User: A phenylalanine sits fourth from the end of my target, the C-terminal domain-containing protein of the bacterial mandelate racemase/muconate lactonizing enzyme family. What does the surface around it want from a minibinder?

The target is: MRDQLDGWATAGFTAVKIKVGEDHGARLARDTSRVRQARAALGPHIDLFVDANGAYGAQQAINWWRNLHDSGAQVTWFEEPVSSDDLAGLARVRDAVGADVTAGEYGYDLTYFGRMLAAEAVDCLQVDVTRCGGITEWLRIAAVAASRHLDVSGHCAPHAHAAVAAATPNLRHLEWFHDHTRIESLLFDGATEAVNGTLTLTDAPGNGLTLRRHRAEQFRVS

The starting binder is: MTTYDIPDEGTLLLESDDMPELLRAVRESVRRLRARGANVVVTVFPARDALYATITDLNALRRRR

Co-folded model of the target and the binder:
């Protein structure tokens, strides 16, 4: 019986993270439906994480999570429910929801993370090893988080992954760097492009992406 | 469901209107790749017209470089 229920664990999954906050948070019903469908497909034993990439306002995120929780989805990790610049909003969401709240991947230095910790804004820091100043600064950030009994999570380049993991006693999750920008630029309209080091954001519906079907067709295999 | 294989990026792109269908396809693809010793990264995201998942074989991407 347990083996039949654990097909995802047999495939090597312990958690799945899905992106939410479609159309800058304008599609809450679709976000809810997608998370519920994901829980149904994953069964009850796989951890389910959501990442809004700062798409919601604080009260919106709280209301949305409560509706989701009442539906039985069992989301345990709510990444960047509001902008990481909104430390007070992060703290409000953290206080009101049952999931761990995380943010911080855009932080550049220890001072920023110190403000996040002082605001009690998160249950776990989310830190990009490269953006925060490299492995040395990562270790300083992790030590400060540990002093408050908090874990760090984040992502780093594949070549640094083993060293970061071995050096960080309070590590919760360490993701590989993913190269979504090249896939988005190649196959989707609405992708954000850098122009002289400045990104131009679009207001297009849905995460701003639409598949370029004429270009994608050459890669189609089914 | 539609599948795209982008070998220069070591990536499969899966497209579906149905989240359970998409996730089942992700599970099968990951199982196959891991059986061959691949390290994979998976992202599931909504877009305007459909749901998508990317499955990137980091070993294949490293060999491309």
């Amino acid at each position: 019986m347990r083996d039949q229920l654990d097909g995802w664990a047999t495939a090597g999954f312990t958690a799945v993270k899905i992106k939410v906050g479609e159309d800058h948070g304008a599609r809450l019903a679709r976000d809810t439906s997608r998370v519920r469908q994901a829980r149904a497909a994953l069964g009850p034993h796989i951890d389910l994480f959501v990442d809004a990439n700062g798409a919601y306002g604080a009260q919106q995120a709280i209301n949305w999570w409560r509706n989701l929780h009442d539906s039985g989805a069992q989301v345990t990790w709510f990444e960047e429910p509001v902008s990481s610049d909104d430390l007070a909003g992060l703290a409000r969401v953290r206080d009101a929801v049952g999931a761990d709240v995380t943010a911080g991947e855009y932080g550049y230095d220890l001072t920023y993370f110190g403000r996040m910790l002082a605001a009690e804004a998160v249950d776990c820091l989310q830190v990009d090893v490269t953006r925060c100043g490299g492995i040395t600064e990562w270790l300083r950030i992790a030590a400060v988080a540990a002093s408050r009994h908090l874990d760090v999570s984040g992502h780093c380049a594949p070549h640094a992954h083993a060293a970061v993991a071995a050096a960080t006693p309070n590590l919760r999750h360490l993701e590989w760097f993913h190269d979504h920008t090249r896939i988005e630029s190649l196959l989707f309209d609405g992708a954000t492009e850098a122009v002289n080091g400045t990104l131009t954001l679009t207001d297009a519906p849905g995460n701003g992406l639409t598949l370029r079907r004429h270009r994608a067709e050459q890669f189609r295999v089914s | 469901m539609t599948t795209y294989d982008i070998p220069d990026e070591g990536t499969l792109l899966l497209e579906s209107d149905d989240m359970p269908e998409l996730l089942r396809a992700v599970r099968e693809s990951v199982r196959r790749l891991r059986a061959r010793g691949a390290n994979v990264v998976v992202t599931v995201f909504p877009a305007r017209d459909a749901l998508y998942a990317t499955i990137t074989d980091l070993n294949a991407l490293r060999r491309r470089r």

Model: Each trial can be compared with the parent, the best design so far. All structures and outcomes here come from modelling, so they are plausible but untested.

User: What does L to F at position 23, in the binder's first helix, do?

Model: L23 has no assignable contacts, because the parent has no reliable pose. The substitution is computed to be neutral. The ring rests on target W8, A38, A41 and L42, but reaching this hydrophobic patch is apparently not enough.

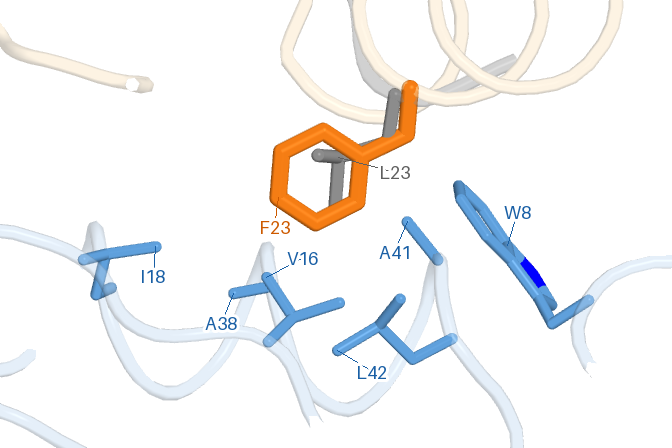
L to F at position 23 near target W8, A38, A41 and L42, with the old side chain gray, the new one orange and target residues blue. Throughout, dashed lines are the polar contacts of just the one model drawn; some don't hold up in repeat predictions, and the text doesn't count them.

User: And D to A at position 18?

Model: This loop aspartate has no known partner. Removing its charge is expected neither to help nor to hurt, and the pose stays unresolved.

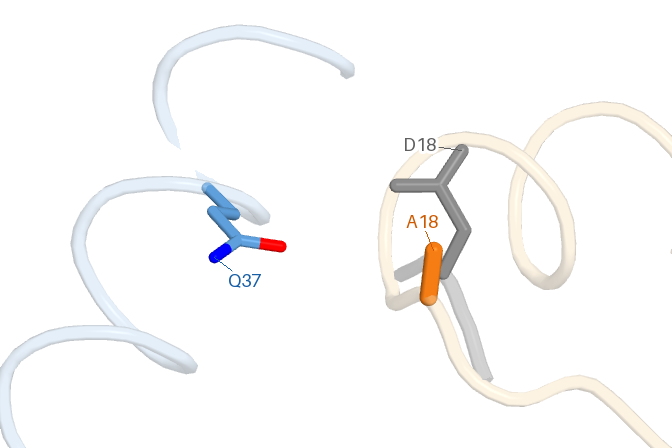
D to A at position 18, near target Q37.

User: What about T to F at position 54?

Model: T54, in the fourth strand, also lacks defined contacts. Predicted binding is about the same, and the larger side chain does not settle the pose.

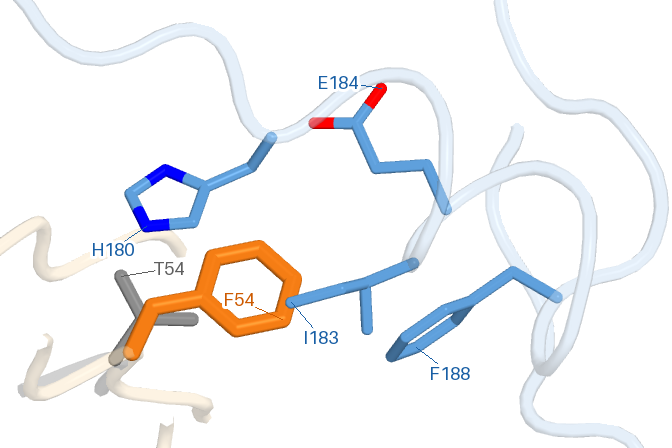
T to F at position 54, near target H180, I183 and F188.

User: Suppose D to Y at position 5 comes with M to L at position 19?

Model: Neither the first-strand aspartate nor the helical methionine can be placed against the target. The pair is computed to be neutral, with placement still uncertain.

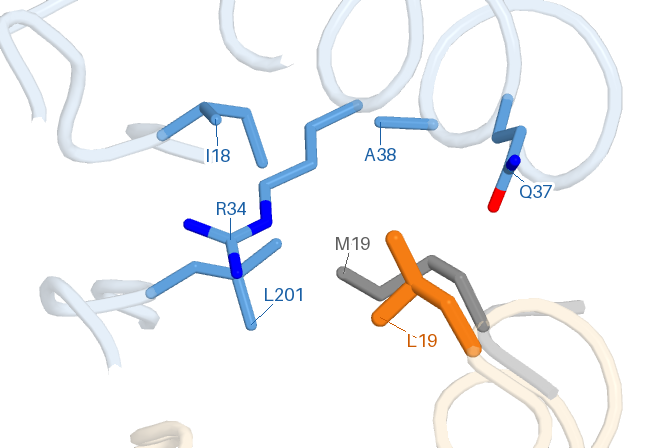
M to L at position 19, near target R34, Q37 and A38.

User: How about T to S at position 3 with D to N at position 5?

Model: Both lie in the first strand, without established partners. These conservative substitutions are expected to change little, and no dependable pose emerges.

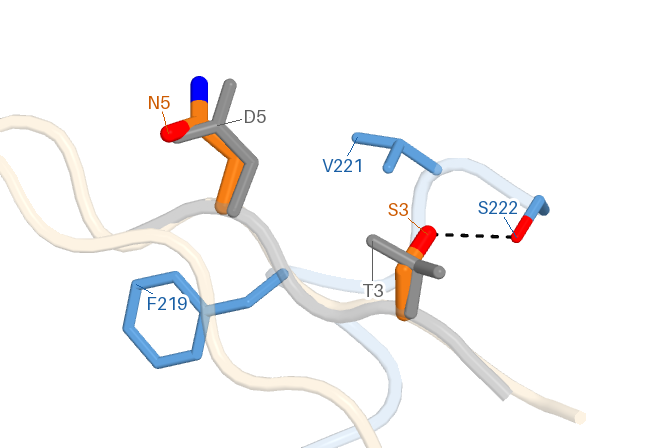
T to S at position 3 and D to N at position 5, near target F219, V221 and S222.

User: And L to F at position 23 with L to S at position 61?

Model: These leucines, one in each helix, have no defined contacts. The variant is predicted to bind much like the parent, which remains the starting design. This time F23 has no trustworthy placement.

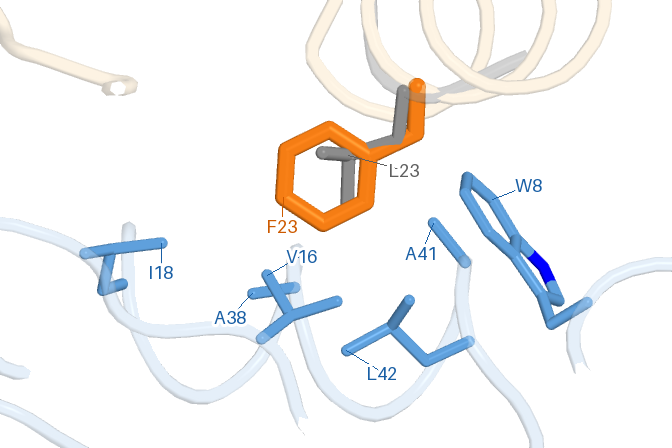
L to F at position 23, near target W8, A38, A41 and L42.

User: What happens with V to P at position 40?

Model: V40 sits in the loop before the third strand, with no known partner. The substitution is expected to help, and this variant becomes the parent. The binder now has a pose, yet P40 makes no lasting contact with the target. Proline restricts the backbone and may steady the loop, though the contacts do not explain the gain.

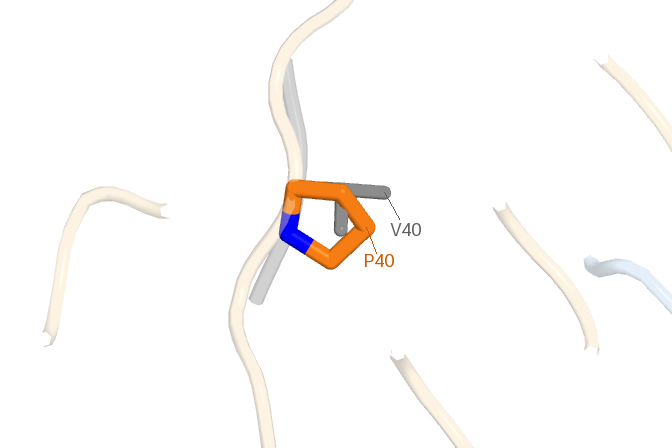
V to P at position 40, with no target residue close enough to draw.

User: What about D to F at position 5 with V to I at position 30?

Model: D5 makes a backbone hydrogen bond with target F219 and touches V221, while V30, in the first helix, lies against target F13. The variant is predicted to bind far more tightly, and both substitutions carry forward.

The pose shifts. F5 keeps the backbone bond, and I30 meets target T14. Binder T3 now pairs backbone to backbone with target S222, and binder P7 rests on F219. Binder L23 trades target W8 for Q37, and binder M19 leaves target A38. Better strand pairing with the target's tail may contribute, but neither substitution can be credited alone.

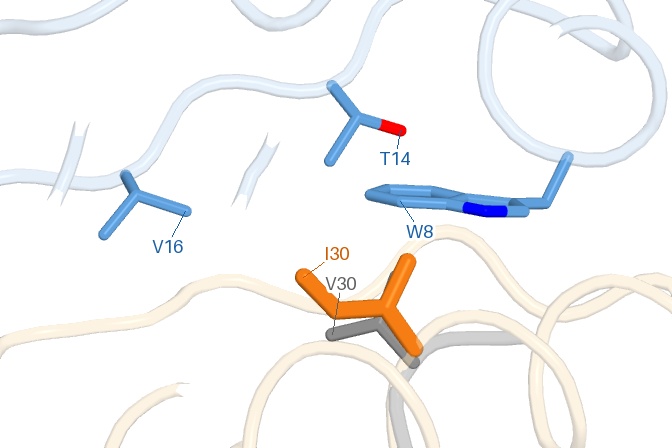
V to I at position 30 in the superimposed designs, near target W8, T14 and V16.

User: And R to K at position 27?

Model: R27, in the first helix, hydrogen-bonds to the backbone of target A41 and leans on L42. Lysine is computed to be neutral, so the parent stays. K27 keeps only the L42 contact, suggesting that the hydrogen bond is dispensable.

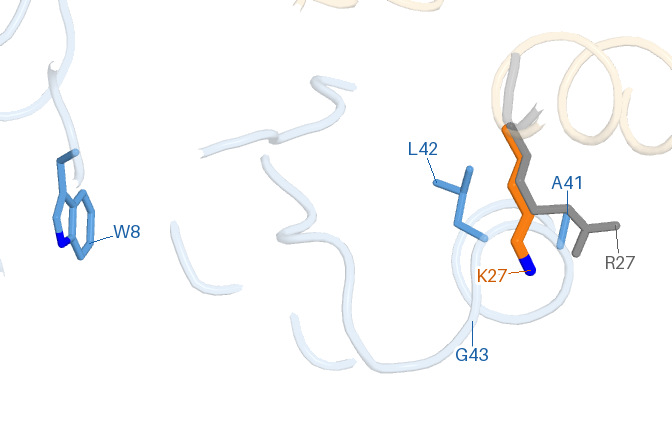
R to K at position 27, near target A41 and L42.

User: How does L to F at position 23 fare with R to E at position 48?

Model: L23 touches target Q37, A38 and A41, and R48, in a loop, shares a backbone hydrogen bond with target L209. No real change in binding is predicted, and neither is kept. F23 also reaches target I18 and R34, while E48 retains the backbone bond and hydrogen-bonds to target T210. Binder A47 and L51 pick up target F188 and R34, respectively. Extra contacts evidently need not improve a design.

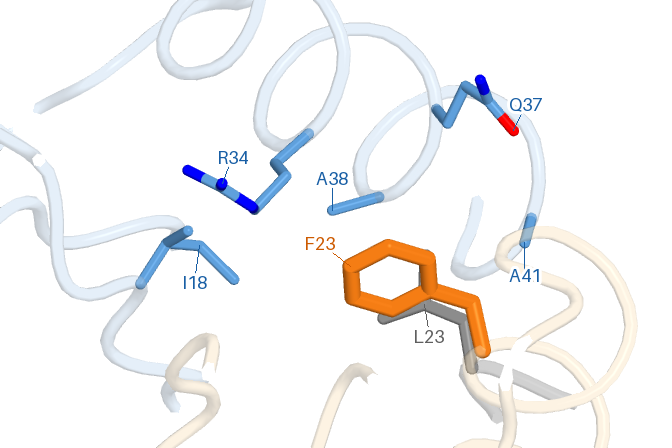
L to F at position 23, near target I18, R34, Q37, A38 and A41.

User: What about F to E at position 5?

Model: F5 holds target F219 through its backbone. Glutamate is expected to make little difference, and the parent stands. E5 preserves that bond and touches target V221, although binder T3 loses its backbone pairing with S222, I6 loses I183, and E9 loses R182. The ring seems unnecessary, as fits a contact made by the main chain.

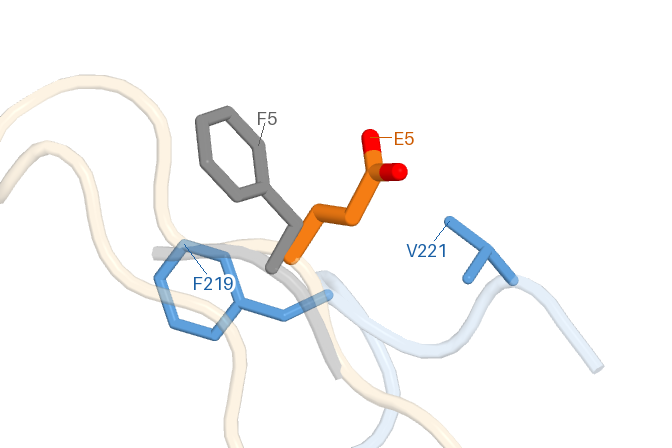
F to E at position 5, near target F219 and V221.

User: And P to L at position 7 with L to F at position 58?

Model: P7, just past the first strand, rests on target F219, and L58, in the second helix, on target W176. The pair is computed to be strongly unfavorable and is dropped. The binder no longer has a reliable pose. Losing proline's rigidity or crowding W176 could be responsible; this trial cannot separate them.

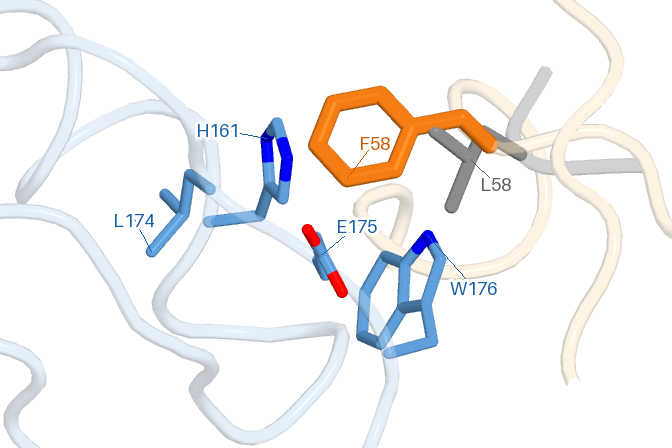
L to F at position 58 in the superimposed designs, near target L174, E175 and W176.

User: What do N to E at position 39 and V to F at position 41 do together?

Model: N39, in a loop, only grazes target F13, and V41, in the third strand, has no consistent partner. Tighter binding is predicted, making this the new parent. E39 lies against target G12 and F13 and hydrogen-bonds to T14. F41 reaches target F13, A15, K17, F49 and E175, and binder V42 gains a backbone bond with A15. The ring plausibly fills space that valine cannot while the strand pairing extends, but the credit belongs to the pair.

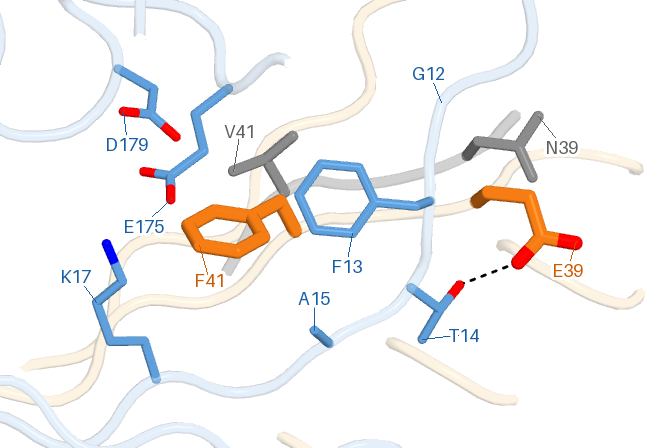
V to F at position 41 and N to E at position 39, near target F13, T14, A15 and K17.

User: And I to V at position 6?

Model: I6, in the first strand, nestles against target I183, L187 and F219. The substitution is computed to be about neutral and is not kept. Valine loses L187 but holds the others, which apparently suffices.

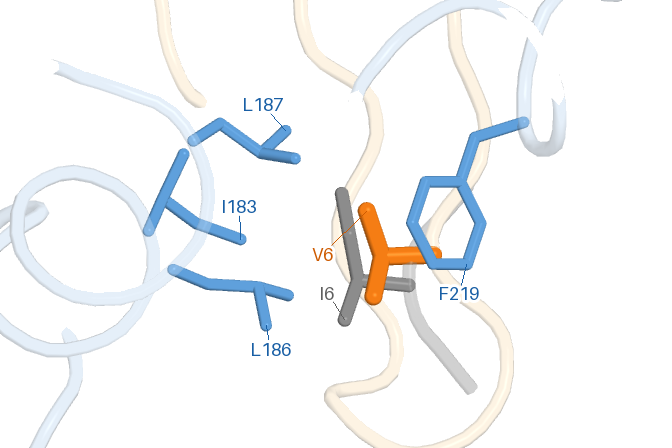
I to V at position 6, near target I183, L187 and F219.

User: What about L to F at position 13 with F to A at position 41?

Model: Binder L13, in the second strand, contacts target I183 and F188, while F41 fills the site by target F13 and F49. Together the substitutions are expected to hurt badly, so the parent stays. The pose becomes undefined, perhaps from crowding at position 13, a cavity at 41, or both.

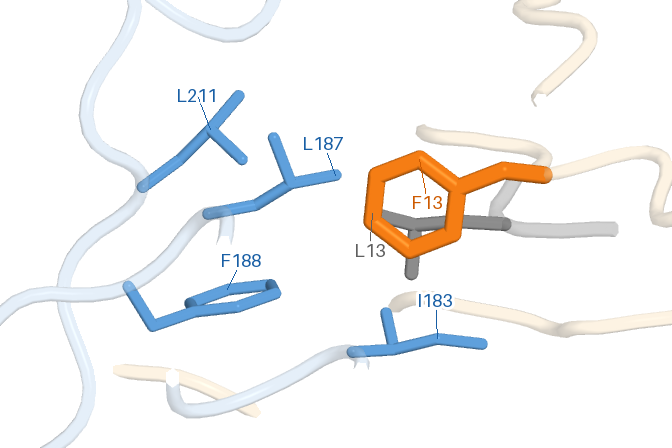
L to F at position 13, near target I183, L187 and F188.

User: Which design comes out best, then?

Model: The one carrying F5, I30, E39, P40 and F41. It has a confidently modelled interface and is predicted to bind far more tightly than the start.

Its sequence is: MTTYFIPDEGTLLLESDDMPELLRAVRESIRRLRARGAEPFVTVFPARDALYATITDLNALRRRR

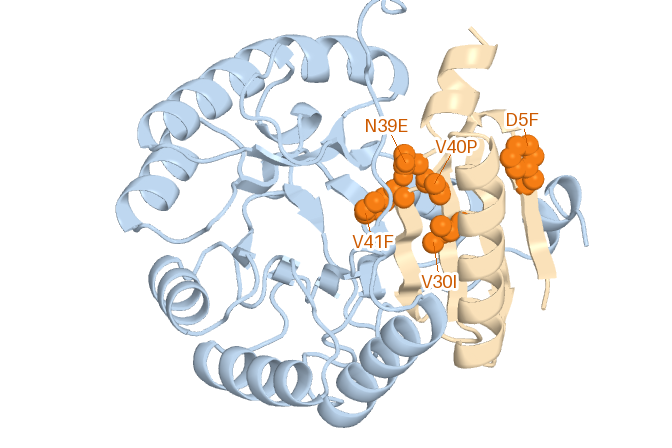
The final complex, with the target pale blue, the binder pale orange and side chains that differ from the start as orange spheres.

User: So what does this target want?

Model: The predictions favor backbone pairing along two stretches: binder T3 and F5 with target F219, V221 and S222, and binder V42 and V44 with target A15, K17 and K19. Proline at binder position 40 helps, apparently indirectly.

They also favor hydrophobic side chains at binder positions 6 and 13, against target I183, and an aromatic at 41 together with glutamate at 39, near target F13 and T14. Position 6 accepts valine, 5 accepts glutamate, and 27 accepts lysine. Extra bulk at 23 brings no expected gain.

Keep binder P7 on target F219 and L58 on W176, and avoid replacing them together with leucine and phenylalanine. Likewise avoid enlarging L13 while trimming F41. Both warnings rest on paired substitutions, so the individual culprits remain unknown.